User: How does this starting nanobody sit on its target, the Mu-like prophage FluMu transposase A from Pasteurellaceae?

Target, possibly a single domain of the protein: MLKLKDFYSVQELFEFHSQYLPSSIRRIKDKAERENWESRKRVGKGGGKEYALSSMPQALQDEIRNKLLF

Starting nanobody: QVQLVESGGGSVQAGGSLRLSCAASGNTRSIDVYGWFRQAPGKEREGVAALFRDLGRAYYADSVKGRFTVSLDNAKNTVYLQMNSLKPEDTALYYCAAFQAEDINGNIIVYTPLYWGQGTQVTVSA

Backbone model:
Amino acid sequence: MLKLKDFYSVQELFEFHSQYLPSSIRRIKDKAERENWESRKRVGKGGGKEYALSSMPQALQDEIRNKLLF
Amino acid sequence: QVQLVESGGGSVQAGGSLRLSCAASGNTRSIDVYGWFRQAPGKEREGVAALFRDLGRAYYADSVKGRFTVSLDNAKNTVYLQMNSLKPEDTALYYCAAFQAEDINGNIIVYTPLYWGQGTQVTVSA
């Protein structure tokens, strides 16, 4: 059984330690806003935004999917 | 409702190539992901490759990246695993699996491996 998410918080993205993302939460959020990633309001986790995986750069999408599958 | 039959396994020397086939029949339109798994004696079954049909994208375990390629022939409903530069460590029983997606609460997508083939043996000698 494999689990993937459609939306990720900036904290979750930071924890991937991706080579395609800046190395701080603030800079990741700035990148998501500058590039107009699709977002939604996070529920029940102290608020904030979640960003749609499908709206991120393709190289980042591929890295995240590969890490979660294997 | 879906049957999967693997073929193409065999014995080959290190550095050789093999192509595995997985023929799918039945209600194949319901399948969202095809996966290849392998199990060596005394080891747990591990994922090798996954092909997401809607995305048209494939993902690989680090141990096989650059050497293995998964593909789908929609006309034949057949999934292939091209294995190049084979190593003795690739010796295993190889399984094809078919997954269906379920959207949980509009956020988490769970892929359940509902259908499995019987497996085909790959043996790589030094």
């Amino acid at each position: 059984m494999l689990k993937l998410k459609d939306f990720y918080s900036v904290q979750e993205l930071f924890e991937f330690h991706s080579q395609y993302l800046p190395s701080s939460i603030r800079r990741i959020k700035d990148k998501a806003e500058r590039e107009n990633w699709e977002s939604r309001k996070r529920v029940g986790k102290g608020g904030g935004k979640e960003y749609a995986l499908s709206s991120m750069p393709q190289a980042l999408q591929d890295e995240i999917r590969n890490k979660l599958l294997f | 409702q879906v049957q999967l039959v693997e073929s193409g396994g065999g014995s080959v020397q290190a550095g050789g190539s093999l192509r595995l086939s997985c023929a799918a029949s039945g209600n194949t339109r319901s399948i969202d992901v095809y996966g290849w798994f392998r199990q060596a004696p005394g080891k747990e079954r591990e994922g090798v490759a996954a092909l997401f049909r809607d995305l048209g994208r494939a993902y690989y375990a680090d141990s096989v990246k650059g050497r293995f390629t998964v593909s789908l022939d929609n006309a034949k409903n057949t999934v292939y695993l091209q294995m190049n530069s084979l190593k003795p460590e690739d010796t295993a029983l190889y399984y094809c699996a078919a997954f269906q997606a379920e959207d949980i609460n509009g956020n988490i997508i769970v892929y359940t491996p509902l259908y499995w083939g019987q497996g085909t043996q790959v043996t790589v000698s030094a």

Reply: It uses mainly two loops. All structures and binding outcomes here are predictions, with no experiments behind them. Numbering runs sequentially along each chain, without an antibody scheme.

CDR2 lies against a helical stretch of the target. Binder R57 forms a salt bridge with target D62, while binder Y59 hydrogen-bonds to D62 and rests against R65, N66 and L69. Binder F52 touches target L4 and L69. CDR3 follows the target's N-terminus, with binder N107, I109 and Y111 pairing backbone to backbone with target D6, L4 and L2, respectively. This design is our baseline until a variant improves on it.

User: What does L55F/F99L do?

Reply: It underperforms in silico. Binder position 55 in CDR2 still touches target R65, and position 99 in CDR3 still touches target L2. With the partners unchanged, the contacts don't explain the decline.

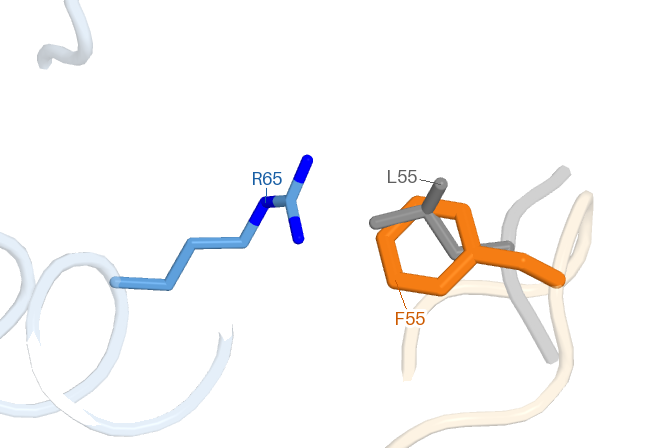
Binder L55F beside target R65, with the old side chain gray, the new one orange and the target's residues blue. Dashes in these pictures mark polar contacts in a single prediction; a bond that most other predictions lack is treated as absent in the text.

User: And A50R/I108L?

Reply: This is a far poorer predicted binder, with no reliable placement on the target. In the baseline, binder A50 grazes target L69 and F70, and binder I108 grazes target K3 to K5. A long, charged arginine may suit the hydrophobic L69 and F70 badly, though its effect isn't isolated.

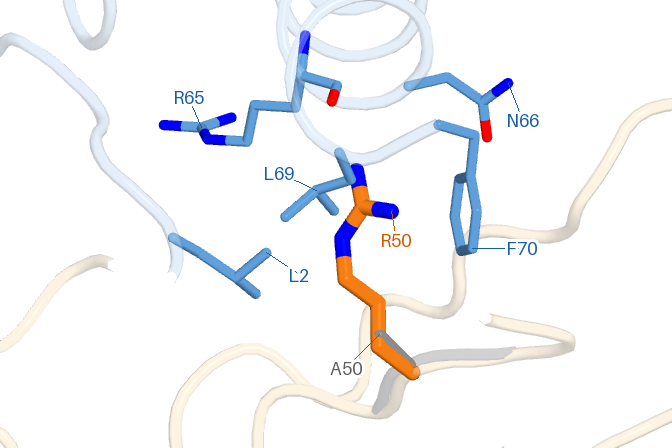
Binder A50R, laid onto the baseline pose, near target N66, L69 and F70.

User: How does Y59Q/N107M/I109W fare?

Reply: It underperforms heavily in silico, and its pose is uncertain. Glutamine removes the binder ring that covers the target helix, while the other mutations enlarge side chains on the paired CDR3 strand. Either loop could be responsible.

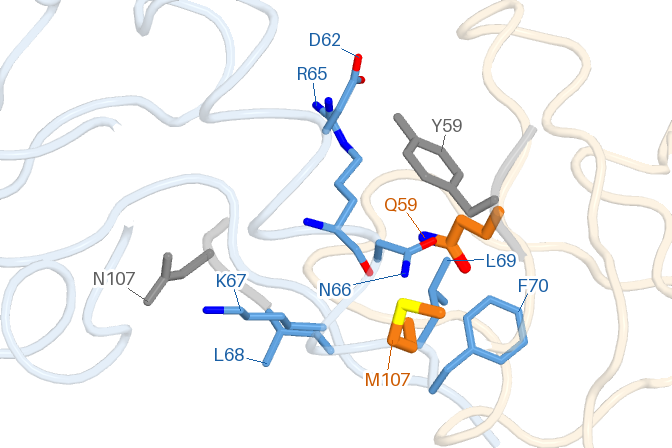
Binder Y59Q/N107M, overlaid on the baseline pose, with target D62 and R65 through F70.

User: What about Y59N/G106E?

Reply: Predicted binding is much poorer, and no dependable pose emerges. Asparagine probably cannot span the helix surface as binder Y59 does. Binder G106 hydrogen-bonds to target R40 through its backbone, and although glutamate could attract arginine, it may restrict a loop shape that glycine allows.

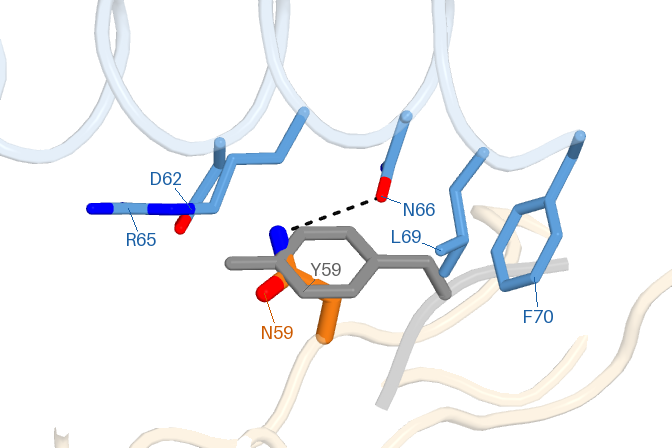
Binder Y59N with target D62, R65, N66, L69 and F70.

User: What happens with R57N/N107D/I108T/I109W?

Reply: The variant falls far below the baseline in silico and cannot be placed with confidence. It removes the binder charge that pairs with target D62 and puts an acid near target D6. Both are plausible costs, but the four mutations can't be separated.

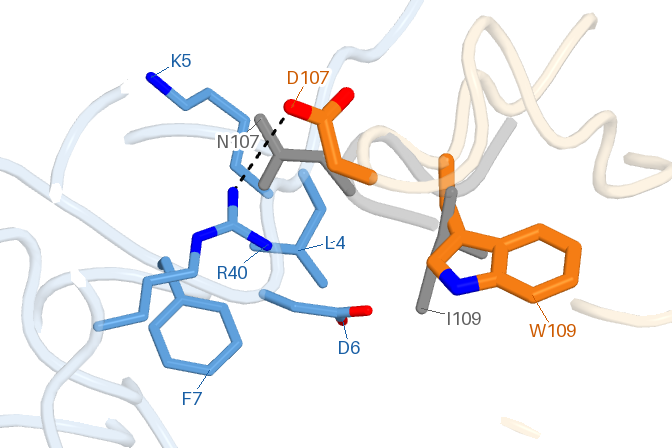
Binder N107D/I109W with target L4 through F7 and R40.

User: And R57Y/G106Y/V110Y/Y111F?

Reply: It is a much poorer predicted binder, with an unresolved pose. The binder loses its salt-bridging arginine and flexible glycine together. Tyrosine may also crowd the spot where binder V110 meets target M1 and K3.

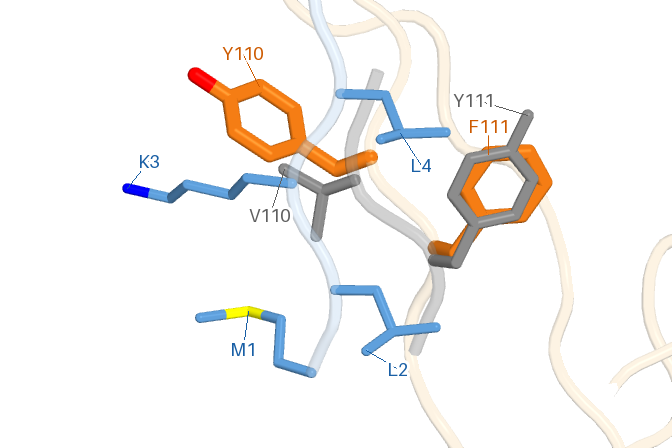
Binder V110Y/Y111F, set on the baseline pose, beside target M1 through L4.

User: How about F52M/Y59W/I108V/Y111M?

Reply: It underperforms by a wide margin in silico, leaving no trustworthy pose. Flexible methionines replace the binder rings that meet target L2, L4 and L69, and binder position 59 grows bulkier. Hydrophobicity alone seems insufficient, so shape may matter too.

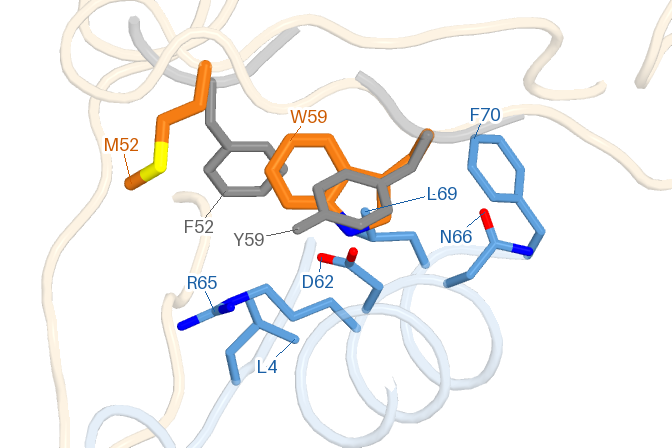
Binder F52M/Y59W, laid onto the baseline pose, with target L4, D62, R65 and L69.

User: What does N107R/I109Y give?

Reply: A poorer predicted binder, whose placement is uncertain. Binder N107 normally hydrogen-bonds to target R40 and lies against K5, so arginine could meet repulsion there. Tyrosine also adds bulk where binder I109 touches target D6.

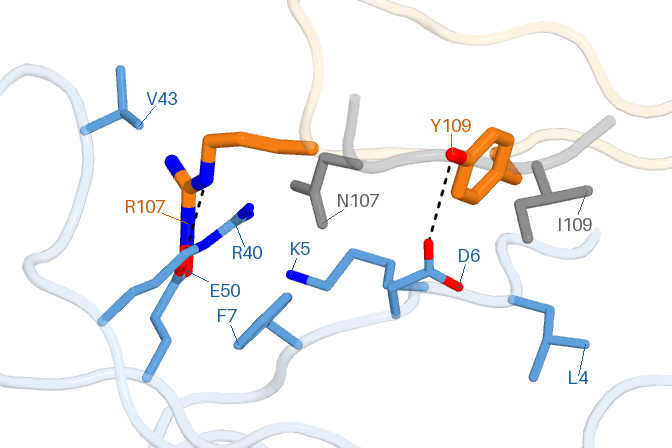
Binder N107R/I109Y near target L4, K5, D6 and R40.

User: And A101K/I108R/I109V/T112D?

Reply: This variant outperforms in silico and becomes the baseline. Binder A101 has no stable contact, but K101 forms a salt bridge with target D6. The pose shifts: binder R108 pairs its backbone with D6, and binder V109 lies against target K3 and K5 instead of pairing with L4. Binder position 112 still lacks a steady partner.

Binder D103 also no longer sits close to the like-charged target D6. Better charge matching there is a reasonable inference, though no single mutation can take the credit.

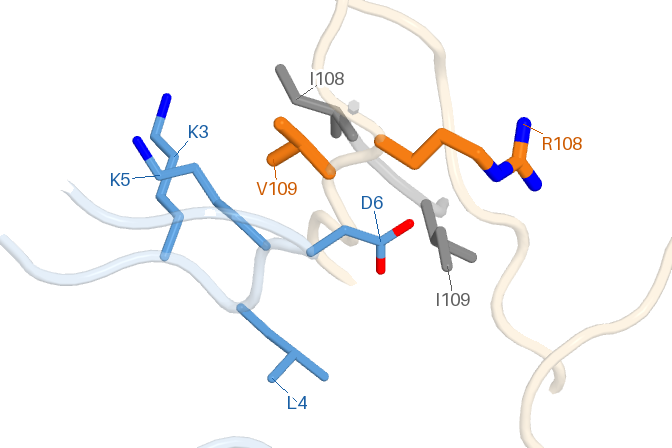
Binder I108R/I109V alongside target K3, L4, K5 and D6.

User: From there, what does D54E/R108W do?

Reply: It is a better predicted binder, so both mutations carry forward. Binder W108 keeps the backbone bond and packing with target D6, and position 54 has no lasting contact before or after. Nearby, binder V110 gains a backbone bond with target K3, and binder Y111 reaches target M1. The strand may settle more favorably, but the mutated residues' own contacts don't explain the gain.

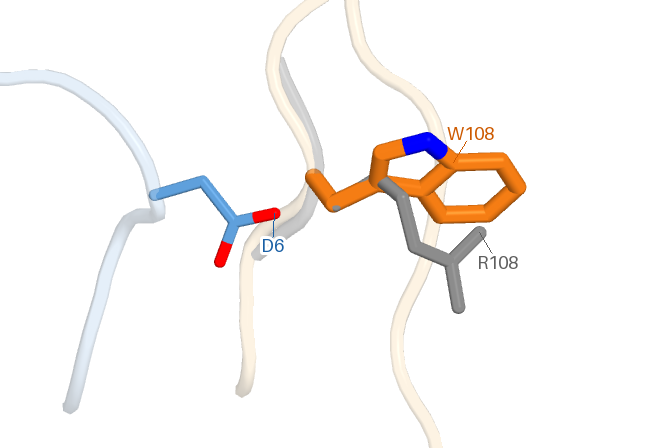
Binder R108W next to target D6.

User: How does N107D/W108I/L114I compare?

Reply: It underperforms severely in silico, and the pose moves. Binder N107's hydrogen bonds to the backbone of target D6 and F7 disappear, leaving D107 just brushing target K45 and E50. Binder position 108 loses its pairing with D6 and only skims target R40, while 114 stays without a steady contact. The loosened CDR3 is a likely cause.

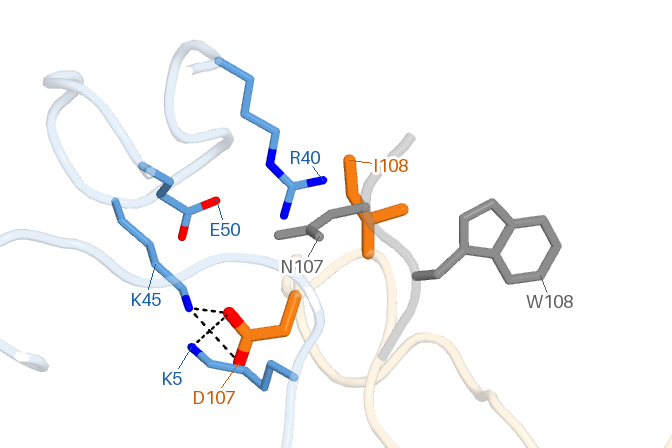
Binder N107D/W108I, with the old binder laid onto the new pose, near target K5, R40, K45 and E50.

User: What about R57Y/Y111F?

Reply: That makes a poorer predicted binder. Binder Y57 rests on target R65, giving up arginine's salt bridge to D62, and binder F111 loses tyrosine's contacts with target M1 and L2. The pose shifts, and either loss could contribute.

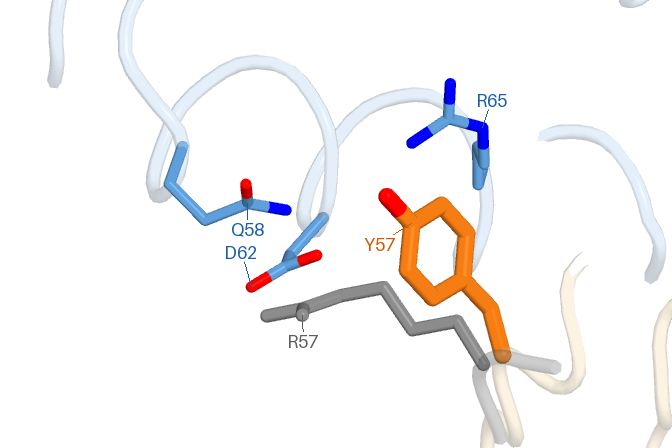
Binder R57Y among target Q58, D62 and R65.

User: And N107V/Y111R?

Reply: In silico, it trails the baseline badly. Binder V107 touches target K5 but has no side-chain amide to bond with the backbone of D6 and F7. Binder R111 loses hold of target M1 and L2. CDR3 thus appears weakened at two points.

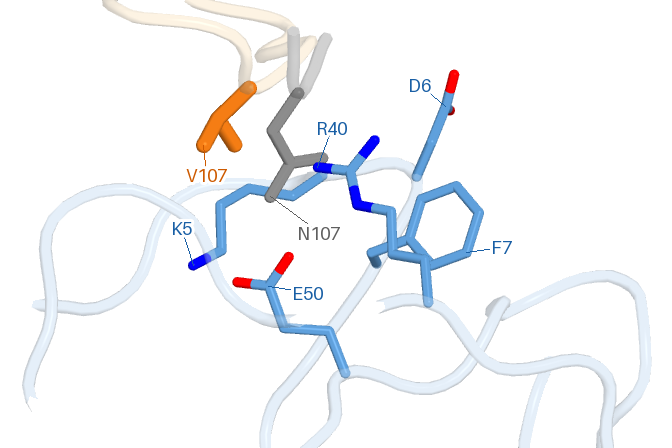
Binder N107V with target K5, D6, F7, R40 and E50.

User: What comes of F52W/D112V?

Reply: A far poorer predicted binder, in a shifted pose. Binder F52 contacts target L4, R65 and L68, whereas the larger W52 keeps only L4. In this baseline, binder D112 hydrogen-bonds to target M1 and forms a salt bridge with K3, and valine does neither. Excess bulk and lost polar contacts are both candidate causes.

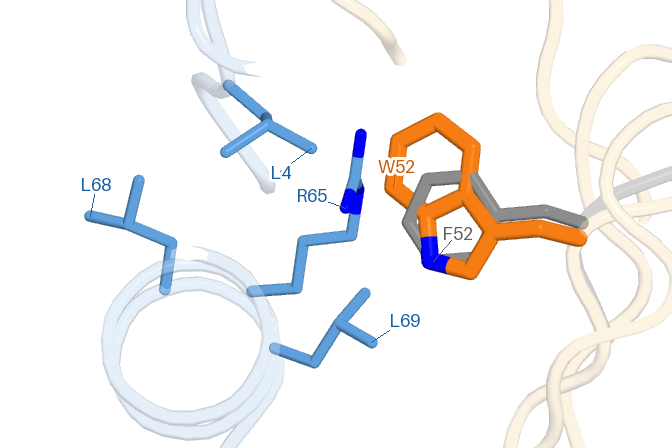
Binder F52W with target L4, R65, L68 and L69.

User: How does V33T/L55S/R57N/Y111R do?

Reply: It greatly underperforms in silico, with no convincing pose. Binder V33 in CDR1, L55 and Y111 normally lean on target L68, R65 and L2, respectively. Making all three more polar while removing the salt bridge to target D62 may strip away too much support.

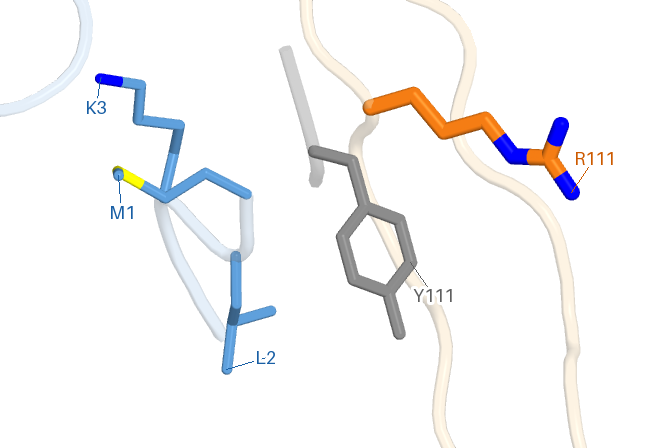
Binder Y111R, overlaid on the baseline pose, beside target M1, L2 and K3.

User: How does V33I/L55D/W108R do?

Reply: It outperforms the baseline in silico and replaces it. Binder D55 turns leucine's packing against target R65 into a salt bridge, and as the pose shifts, binder E54 bridges to R65 too. Binder I33 meets target L69 where valine meets L68, and the restored binder R108 keeps the backbone pairing with target D6.

Binder R57 loses its bridge to target D62, so that bond is dispensable here. The acids around R65 may compensate, although the mutations aren't tested separately.

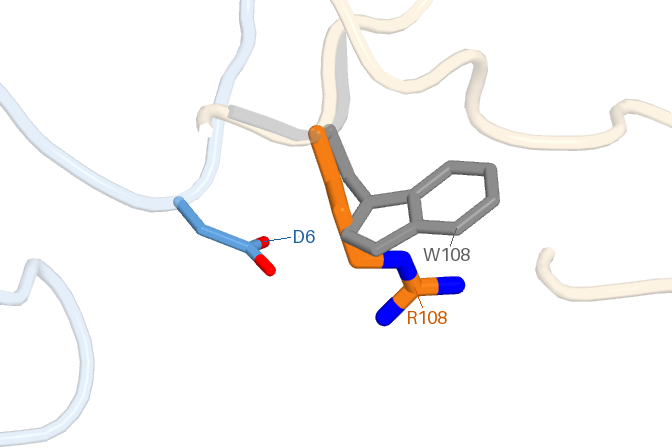
Binder W108R next to target D6.

User: What about F52K/Y59E/F99Y/Y111D?

Reply: Predicted binding is far poorer, and the pose is unreliable. Three binder aromatics become charged. Lysine at 52 would face hydrophobic target L4 and L69, and glutamate at 59 would approach acidic target D62, both plausible mismatches.

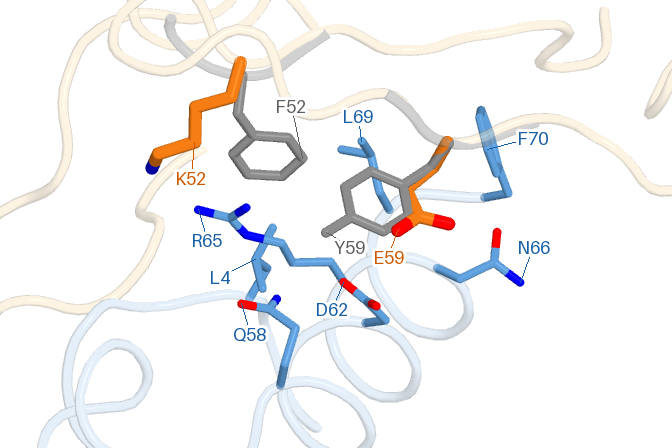
Binder F52K/Y59E, set on the baseline pose, with target L4, D62, R65 and L69.

User: And E54P/Y59H?

Reply: It underperforms sharply in silico. Binder P54 loses the salt bridge to target R65. Binder H59 still touches target D62 and R65 but lacks tyrosine's hydrogen bonds to them. These losses probably outweigh the return of binder R57's bridge to D62, especially as R57 now sits near the like-charged R65.

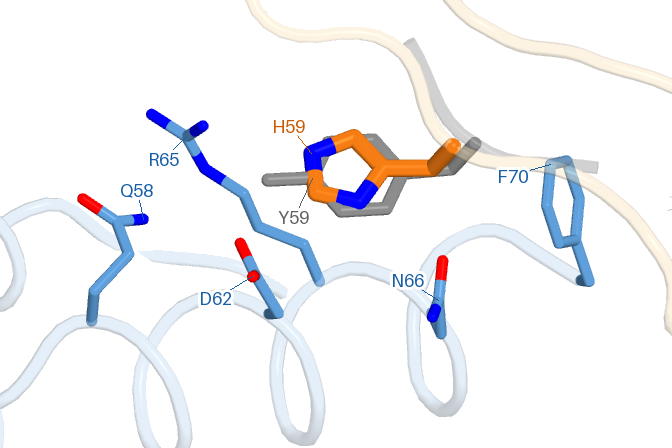
Binder Y59H with target Q58, D62, R65, N66 and F70.

User: Which design comes out best overall?

Reply: The one carrying V33I/D54E/L55D/A101K/I108R/I109V/T112D. It is a far better predicted binder than the start, with a confidently modelled interface.

Its sequence is: QVQLVESGGGSVQAGGSLRLSCAASGNTRSIDIYGWFRQAPGKEREGVAALFREDGRAYYADSVKGRFTVSLDNAKNTVYLQMNSLKPEDTALYYCAAFQKEDINGNRVVYDPLYWGQGTQVTVSA

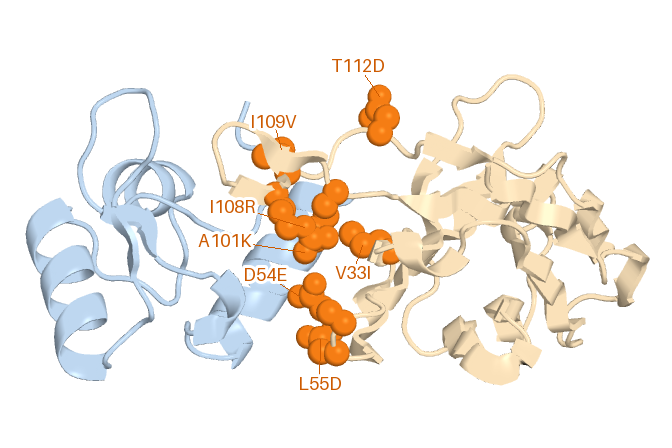
The whole final complex, with the target pale blue, the binder pale orange and side chains that differ from the start as orange spheres.

User: So what does this target want from a binder?

Reply: The predictions favor matched charges around a hydrophobic patch, though every variant combines mutations, so individual preferences are inferences. At the helix, they favor acids at binder 54 and 55 facing target R65, and tyrosine at binder 59 for both packing and hydrogen bonds to target D62 and R65. Nonpolar binder I33, A50, F52 and F99 gather around target L69.

Along the target's N-terminus, they favor lysine at binder 101 for target D6, glycine at binder 106 beside target R40, and asparagine at binder 107 to bond with the target backbone. Binder 108 and 110 pair through their backbones with target D6 and L4, which may be why 108 accepts either arginine or tryptophan. Compact valines at binder 109 and 110 and tyrosine at 111 complete the strand.

The predictions disfavor variants that replace binder F52, Y59, G106, N107 or Y111, put a large aromatic at binder 109, or push a charge toward target L69.